This site on a DUF961 domain-containing protein from Collinsella poses a mixed chemical problem: hydrophobic side chains lie among acidic and basic ones, and loops expose backbone groups that need hydrogen-bond partners. The binder is an antibody Fv. All structures and binding outcomes here are computed predictions, not assay measurements.

Target: MAYKLDLNGHRFFLAGNSIAYEYDRATNQRTDKIEGVRFDVVDLQNGYEHLNVLVAGAPTLLFDPDNDEIPTGTEVVFTNLNARPYVGRNGRIAVTASADACRLANQQRGKE

Starting design: VH: QVQLQQSGPGLVKPSGTLSLTCAVSGASITSGRYLSWVRQSPGRGLEWIGGILVGISTFYSPSLKSRVTMSVDQPKNQFSLHLTSVTAADTAVYYCARIIQESAYWGQGTLVTVSS VL: DIQLTQSPSSLSVSVGDRVTITCRASQAISSALAWYQQKPGKAPKLLLYAASILQSGVPSRFSGSGSGTDFTLTISSLQPEDFATYYCQHYNSYWFFGGGTKVEIK

In silico complex, binder last:
Amino acid sequence: MAYKLDLNGHRFFLAGNSIAYEYDRATNQRTDKIEGVRFDVVDLQNGYEHLNVLVAGAPTLLFDPDNDEIPTGTEVVFTNLNARPYVGRNGRIAVTASADACRLANQQRGKE
Amino acid sequence: QVQLQQSGPGLVKPSGTLSLTCAVSGASITSGRYLSWVRQSPGRGLEWIGGILVGISTFYSPSLKSRVTMSVDQPKNQFSLHLTSVTAADTAVYYCARIIQESAYWGQGTLVTVSS
Amino acid sequence: DIQLTQSPSSLSVSVGDRVTITCRASQAISSALAWYQQKPGKAPKLLLYAASILQSGVPSRFSGSGSGTDFTLTISSLQPEDFATYYCQHYNSYWFFGGGTKVEIK
Repeated sequence: MAYKLDLNGHRFFLAGNSIAYEYDRATNQRTDKIEGVRFDVVDLQNGYEHLNVLVAGAPTLLFDPDNDEIPTGTEVVFTNLNARPYVGRNGRIAVTASADACRLANQQRGKE
Repeated sequence: QVQLQQSGPGLVKPSGTLSLTCAVSGASITSGRYLSWVRQSPGRGLEWIGGILVGISTFYSPSLKSRVTMSVDQPKNQFSLHLTSVTAADTAVYYCARIIQESAYWGQGTLVTVSS
Repeated sequence: DIQLTQSPSSLSVSVGDRVTITCRASQAISSALAWYQQKPGKAPKLLLYAASILQSGVPSRFSGSGSGTDFTLTISSLQPEDFATYYCQHYNSYWFFGGGTKVEIK
């Protein structure tokens, strides 16, 4: 049986977004291929804890991490957010999270 | 509404340069957006040419990399394709595309014929 | 360097038939896989992304499944407007298209 965190109804503020690069297993090196975008969000219903959410696929940043400042209170919405706890190698609980999409909360789906 | 409008010559001489422009309306081309060119011919189906992650990186199909250049003009809200040393094998319908994570927007297509 | 192989390359079917199209990757890929419908003279239209997520406005008779190397598009009951060519696509910073599957009237 697999467990999932129930984040239904949770609200998220964007703290950052960054490119997730693909790693080549043969060389153990980062490639120039981009596997997706990682969104660092603050969970407003979980003590303002951070969640790092991977959205795989064509990389679209909401903000340029080098040149933009993210306004305070920038809310985002995920499509099919999936977060799962696991026990890390050090014995501590960690979370792995993914989603199919991420957009600004004030945007309609499929628009910018 | 987001719309992509293509422009550029439909006839190019062999060994010349194919040049196309895609104008975006209804949304801004800002850093972190992914823009792409795709072409289609009866013999090859859909073929990706390359993509631009605006302000970050440009990616080219390995088979076309030596002949292709793409660019973005953010003030004009346009992006462009240049393909050099064309032959008849480059005859195709060319599409620009703008992909966001939940949607795809495509230009209307431009038939480019390489002929004397 | 990923190749996507669609099968079959064409289908002759009747309205109401269940249609299944397969896309196989030459190596395991992420779930960043899309399906497009294309009619003659038109740009491709996105049907599904992330292997199984229906694009807004796409009828529920379309569904997608799969992971790793094997992906499937299903049309549960073919309608007259569904005669078209279908393409799978793996998308990251590089894009890979399948060869297409033409769905024709029997």

H: and L: mark heavy- and light-chain residues, numbered sequentially rather than by an antibody scheme; unprefixed residues are the target's. Each variant is compared with the baseline, the best design so far.

## Variant 1

Q: Would H:A27P with L:Y94I improve predicted binding?

A: No, it is a large setback. Originally H:A27 grazes E112 and L:Y94 hydrogen-bonds to D32; the variant has no reliable placement. Isoleucine cannot make that bond and proline may strain CDR-H1, so either could be responsible.

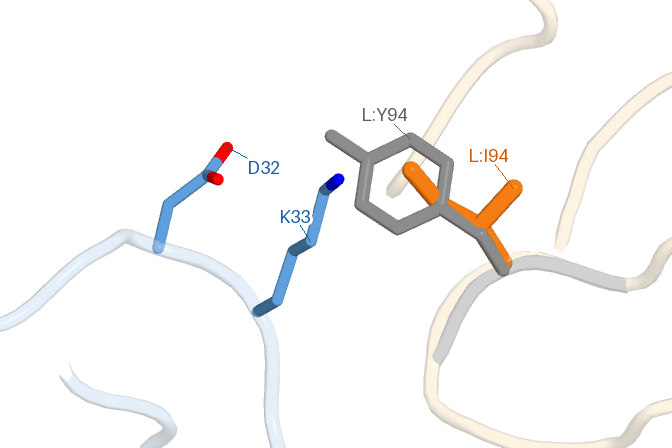
L:Y94I overlaid on the baseline pose near D32 and K33, with the old side chain gray, the new orange and target residues blue. Dashes in these pictures mark polar contacts in a single prediction; the discussion ignores those that don't recur across predictions.

## Variant 2

Q: Does H:S31M with H:L53W gain or lose predicted affinity?

A: It loses heavily. H:S31 hydrogen-bonds to D64, and H:L53 rests against I19 and P59. With the mutations, docking becomes uncertain, perhaps through the missing hydroxyl, tryptophan's bulk, or both.

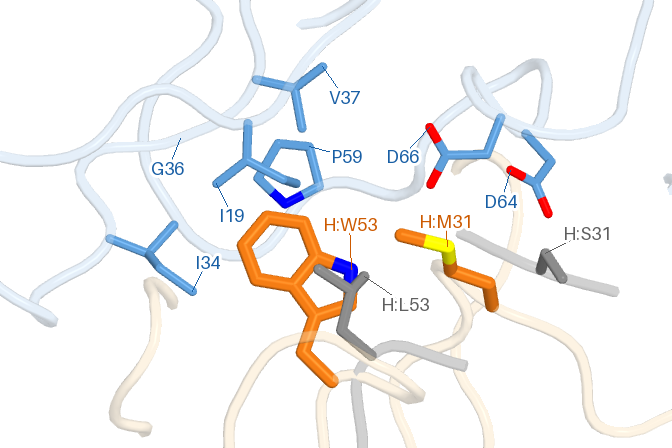
H:L53W and H:S31M with I19, P59 and D64.

## Variant 3

Q: Does H:F59Y compromise predicted binding?

A: No, it holds about level. The CDR-H2 ring still meets I34 and now also touches D32, hydrogen-bonding to its backbone, while H:E102 loses contact with R109. An extra bond need not bring a net gain, and the baseline stays.

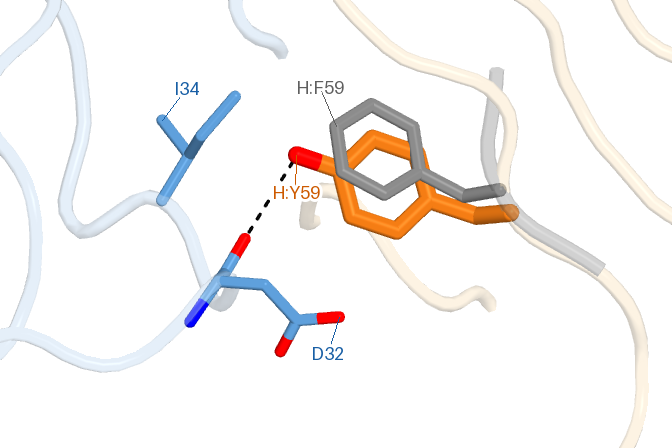
H:F59Y with D32 and I34.

## Variant 4

Q: Assume H:E102S is introduced. Is binding predicted to drop?

A: Yes, sharply. In CDR-H3, H:E102 lies against A101 and R109; with serine, no dependable pose emerges. Glutamate's reach and negative charge probably suit this arginine-bearing surface.

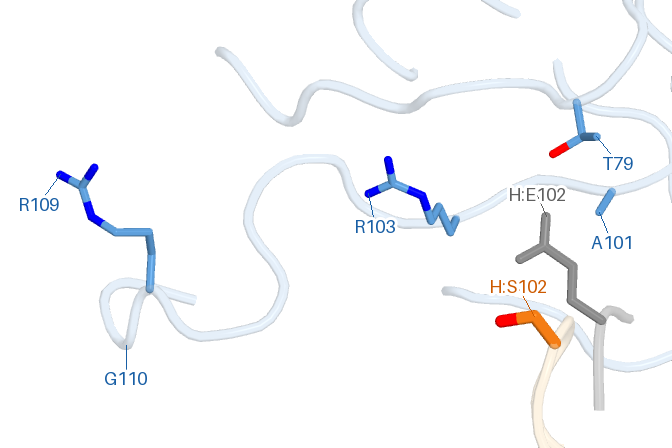
H:E102S with A101, R103 and R109.

## Variant 5

Q: Would swapping the baseline for L:N92Y improve predicted binding?

A: No, it is far worse. L:N92 in CDR-L3 only brushes I34, G57 and P59, yet tyrosine leaves the complex unresolved. There may be no room for a ring.

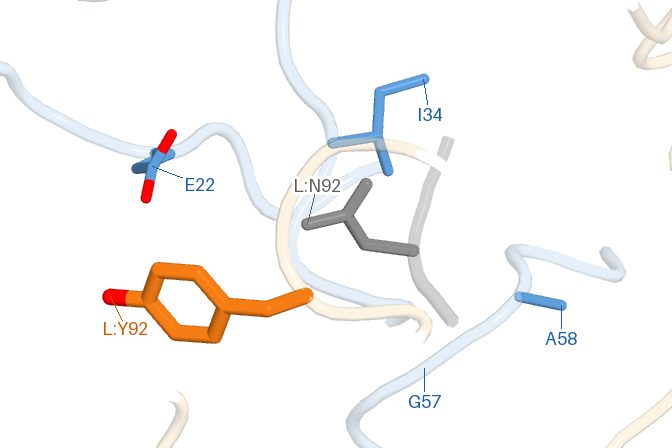
L:N92Y overlaid on the baseline pose near I34, G57 and A58.

## Variant 6

Q: Does L:Y49F gain or lose predicted affinity?

A: Neither; it is about unchanged. Both rings at this framework position skim R109, though H:I99 loses its backbone hydrogen bond to T60. The hydroxyl seems dispensable in this design, and the baseline stays.

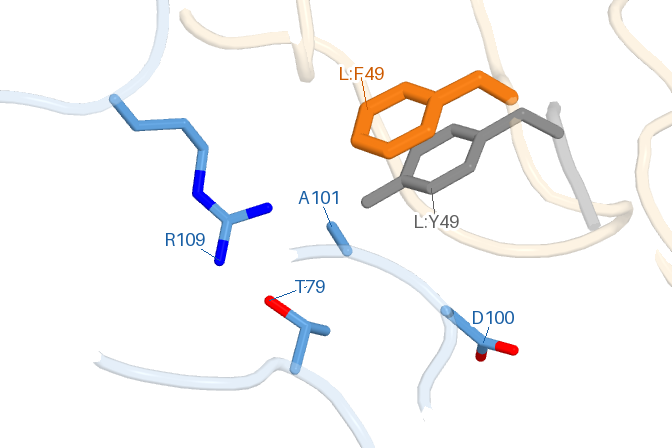
L:Y49F with D100 and R109.

## Variant 7

Q: Does H:R33S with H:E102R compromise predicted binding?

A: Yes, severely. H:R33 bonds to the L61 backbone and forms a salt bridge with E112, while H:E102 touches A101 and R109. The variant cannot be placed reliably. Reversing charge beside R109 is a plausible cause, consistent with H:E102S, but neither mutation is isolated.

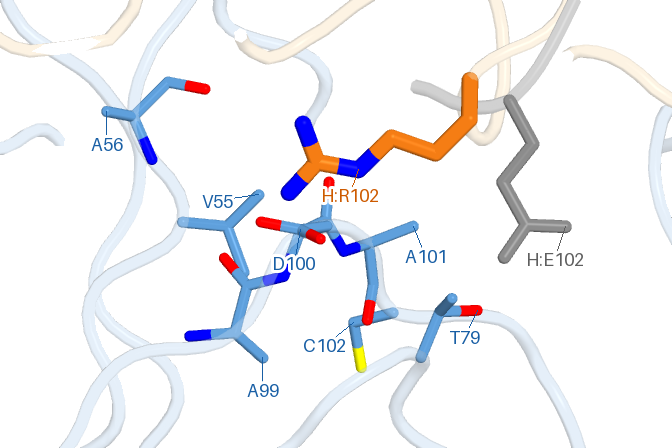
H:E102R overlaid on the baseline pose near D100, A101 and C102.

## Variant 8

Q: With H:Y34K, is binding predicted to drop?

A: Yes, steeply. H:Y34 in CDR-H1 lies against P59, and lysine yields no trustworthy pose. An aromatic face probably complements proline's ring better than a flexible, charged chain does.

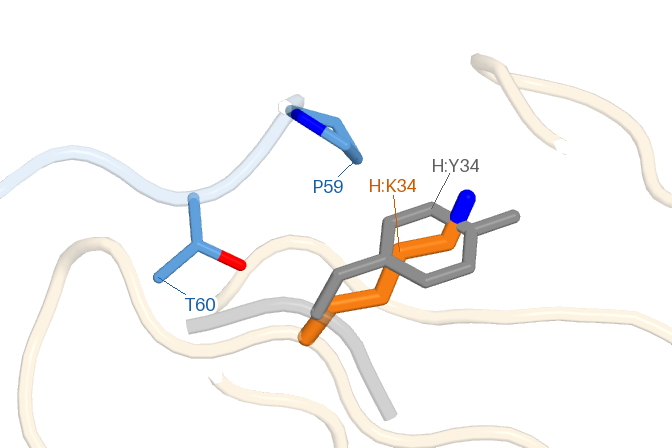
H:Y34K with P59 and T60.

## Variant 9

Q: Would H:R33N improve predicted binding?

A: No, it is a lateral change. Asparagine gives up arginine's links to L61 and E112 and finds no steady partner. Meanwhile H:Q101 replaces H:I99 in bonding its backbone to T60. This salt bridge appears expendable; the baseline stays.

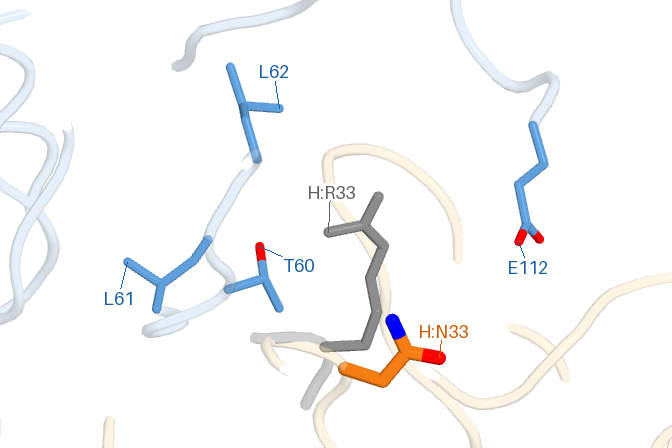
H:R33N with L61 and E112.

## Variant 10

Q: Does L:Y49Q with L:S93W gain or lose predicted affinity?

A: It loses a great deal. L:Y49 skims R109, and L:S93 nestles against I34, hydrogen-bonding to its backbone. The variant's placement is uncertain. Tryptophan may crowd I34, or losing the L:Y49 ring may matter.

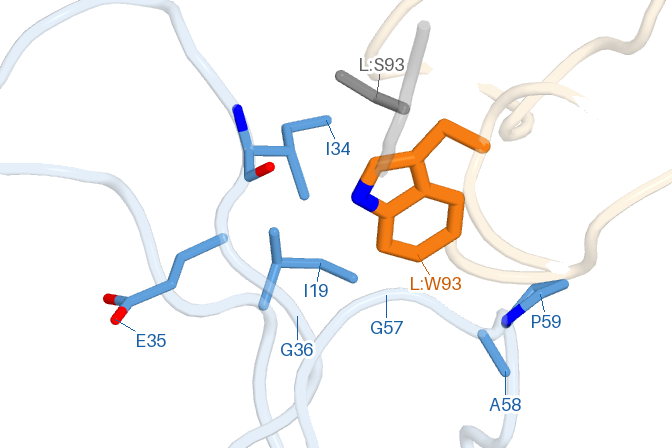
L:S93W with I34, G57 and P59.

## Variant 11

Q: Does H:R98Y with H:I100E compromise predicted binding?

A: Yes, badly. H:R98 forms a salt bridge with E112, which H:I100 also touches; the variant has no credible pose. Together the mutations remove a positive charge and add a negative one beside E112, which plausibly repels it.

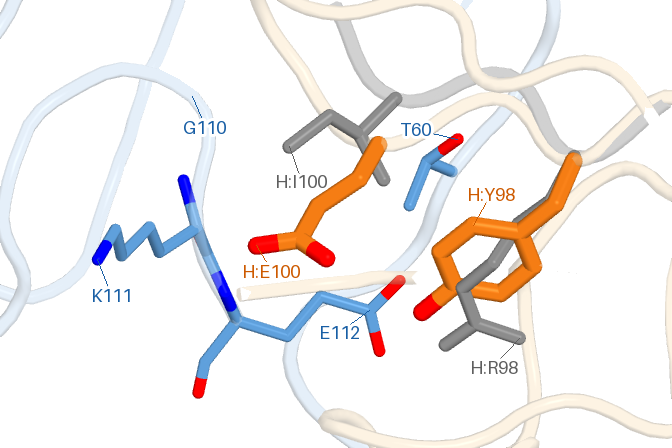
H:I100E and H:R98Y overlaid on the baseline pose near K111 and E112.

## Variant 12

Q: Assume H:S57G and H:I100F are introduced. Is binding predicted to drop?

A: No, it is predicted to rise, and both mutations enter the baseline. Neither residue at H:57 holds a steady contact, while H:F100 keeps isoleucine's contact with E112. H:S103 gains a hydrogen bond to the E112 backbone, and H:Q101 takes over the backbone bond to T60 from H:I99. The H:R33–L61 bond and H:E102–A101 contact disappear. The broader ring may fit better, but glycine's contribution cannot be separated.

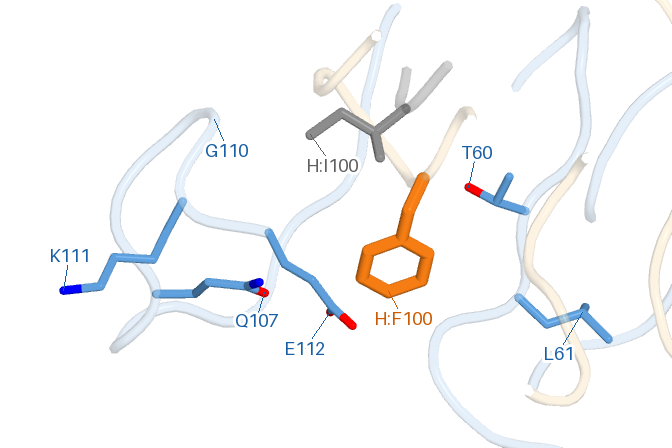
H:I100F with G110, K111 and E112.

## Variant 13

Q: Would H:G32S with L:Y49E improve predicted binding?

A: No, it is a major setback. H:G32 bonds backbone to backbone with L61, and in this baseline L:Y49 hydrogen-bonds to R109. The variant fails to dock convincingly. Serine may disturb the close backbone approach, or glutamate may replace the ring poorly despite arginine's opposite charge.

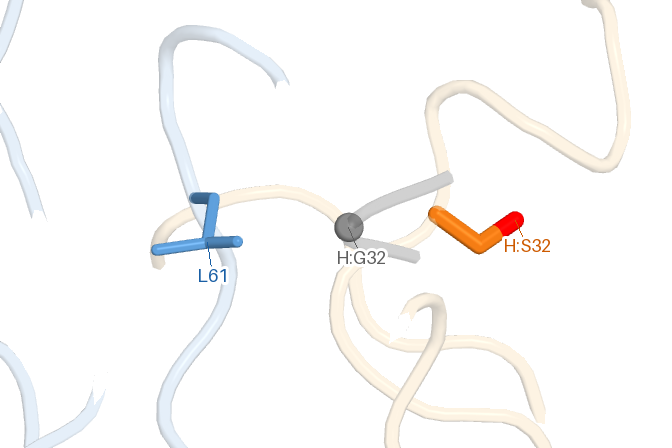
H:G32S overlaid on the baseline pose near L61.

## Variant 14

Q: Does H:S103G gain or lose predicted affinity?

A: It gains and becomes the baseline. Serine's hydrogen bonds to the G110 and E112 backbones vanish, and glycine makes no lasting contact. Also lost are the H:E102–R109 salt bridge and the H:Q101–T60 and H:Y105–G110 bonds involving backbone. In exchange, H:R33 regains L61, H:L53 meets I19 and H:F100 reaches G110. Glycine may let CDR-H3 settle better, though the contacts alone do not explain the gain.

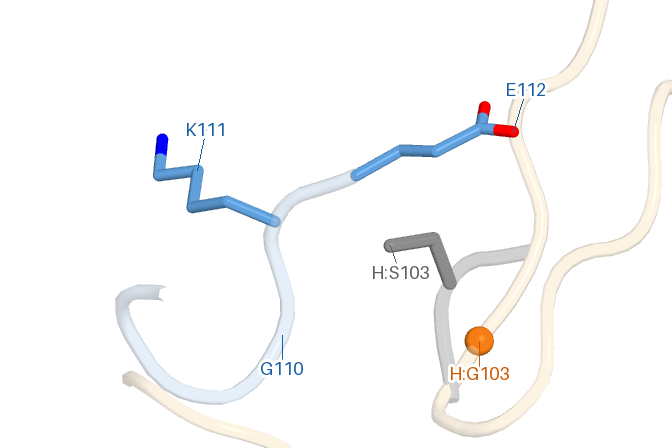
H:S103G with G110, K111 and E112.

## Variant 15

Q: Does H:G32W compromise predicted binding?

A: Yes, greatly. Glycine's backbone bonds to T60 and L61, whereas tryptophan holds no stable contact and the pose shifts. H:R33 loses L61, and H:Q101 pulls away from F39 and T60. Such close backbone pairing probably leaves no space for a bulky side chain.

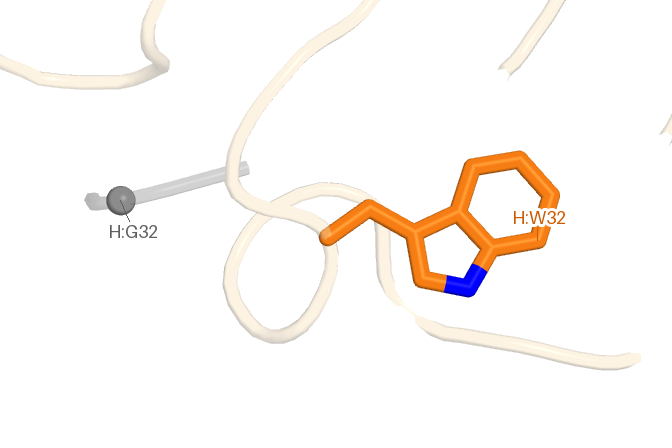
H:G32W with the old binder overlaid on the new pose and no target residue near enough to draw.

## Variant 16

Q: With H:Y34L and H:L53R, is binding predicted to drop?

A: Yes, by a wide margin. Both original residues cover P59, and H:L53 also meets I19; the variant has no settled pose. Losing the ring or putting charge on this hydrophobic patch could each explain it.

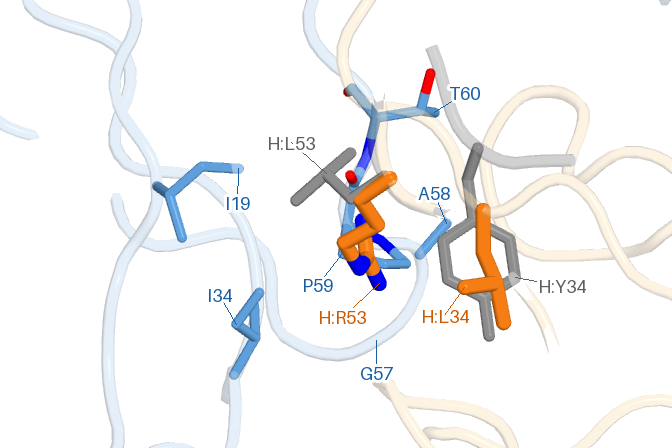
H:L53R and H:Y34L overlaid on the baseline pose near I19 and P59.

## Variant 17

Q: Would H:Y105Q improve predicted binding?

A: No, it is a setback. H:Y105 leans on E112 and hydrogen-bonds to its backbone, while glutamine keeps neither contact. The rigid ring probably supplies surface and positions the hydroxyl.

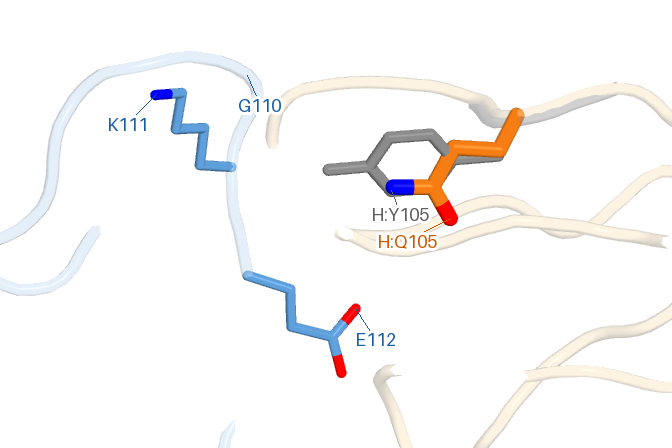
H:Y105Q with G110, K111 and E112.

## What this target wants

The best design is variant 14, carrying H:S57G, H:I100F and H:S103G. Its predicted binding is far better than the starting design's, and its interface is modelled with confidence.

Final design: VH: QVQLQQSGPGLVKPSGTLSLTCAVSGASITSGRYLSWVRQSPGRGLEWIGGILVGIGTFYSPSLKSRVTMSVDQPKNQFSLHLTSVTAADTAVYYCARIFQEGAYWGQGTLVTVSS VL: DIQLTQSPSSLSVSVGDRVTITCRASQAISSALAWYQQKPGKAPKLLLYAASILQSGVPSRFSGSGSGTDFTLTISSLQPEDFATYYCQHYNSYWFFGGGTKVEIK

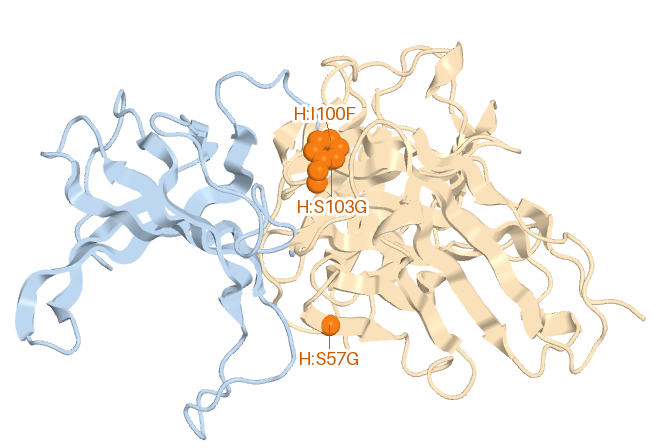
The final complex, with the target pale blue, the binder pale orange and side chains that differ from the start as orange spheres.

The predictions favor close backbone pairing with T60 and L61, through glycine at H:32 with support from H:I99 and H:Q101. They favor hydrophobic cover nearby: aromatic H:Y34 on P59, H:L53 on I19 and P59, and phenylalanine or tyrosine at H:59 on I34, beside the small, polar L:S93.

Around G110 to E112, the preferred combination is positive H:R98 and aromatic H:F100 and H:Y105, with glycine at H:103. Glutamate is favored at H:102, where it finally forms a salt bridge with R103. The support for H:L53, H:R98, H:F100 and L:S93 comes from contacts and paired mutations, so it is less certain.

The predictions argue against bulk at H:32 or L:92, lysine at H:34, serine at H:102 and glutamine at H:105. They also caution against judging by polar contacts alone: adding a hydrogen bond at H:59 or removing the H:R33 salt bridge leaves predicted binding about level.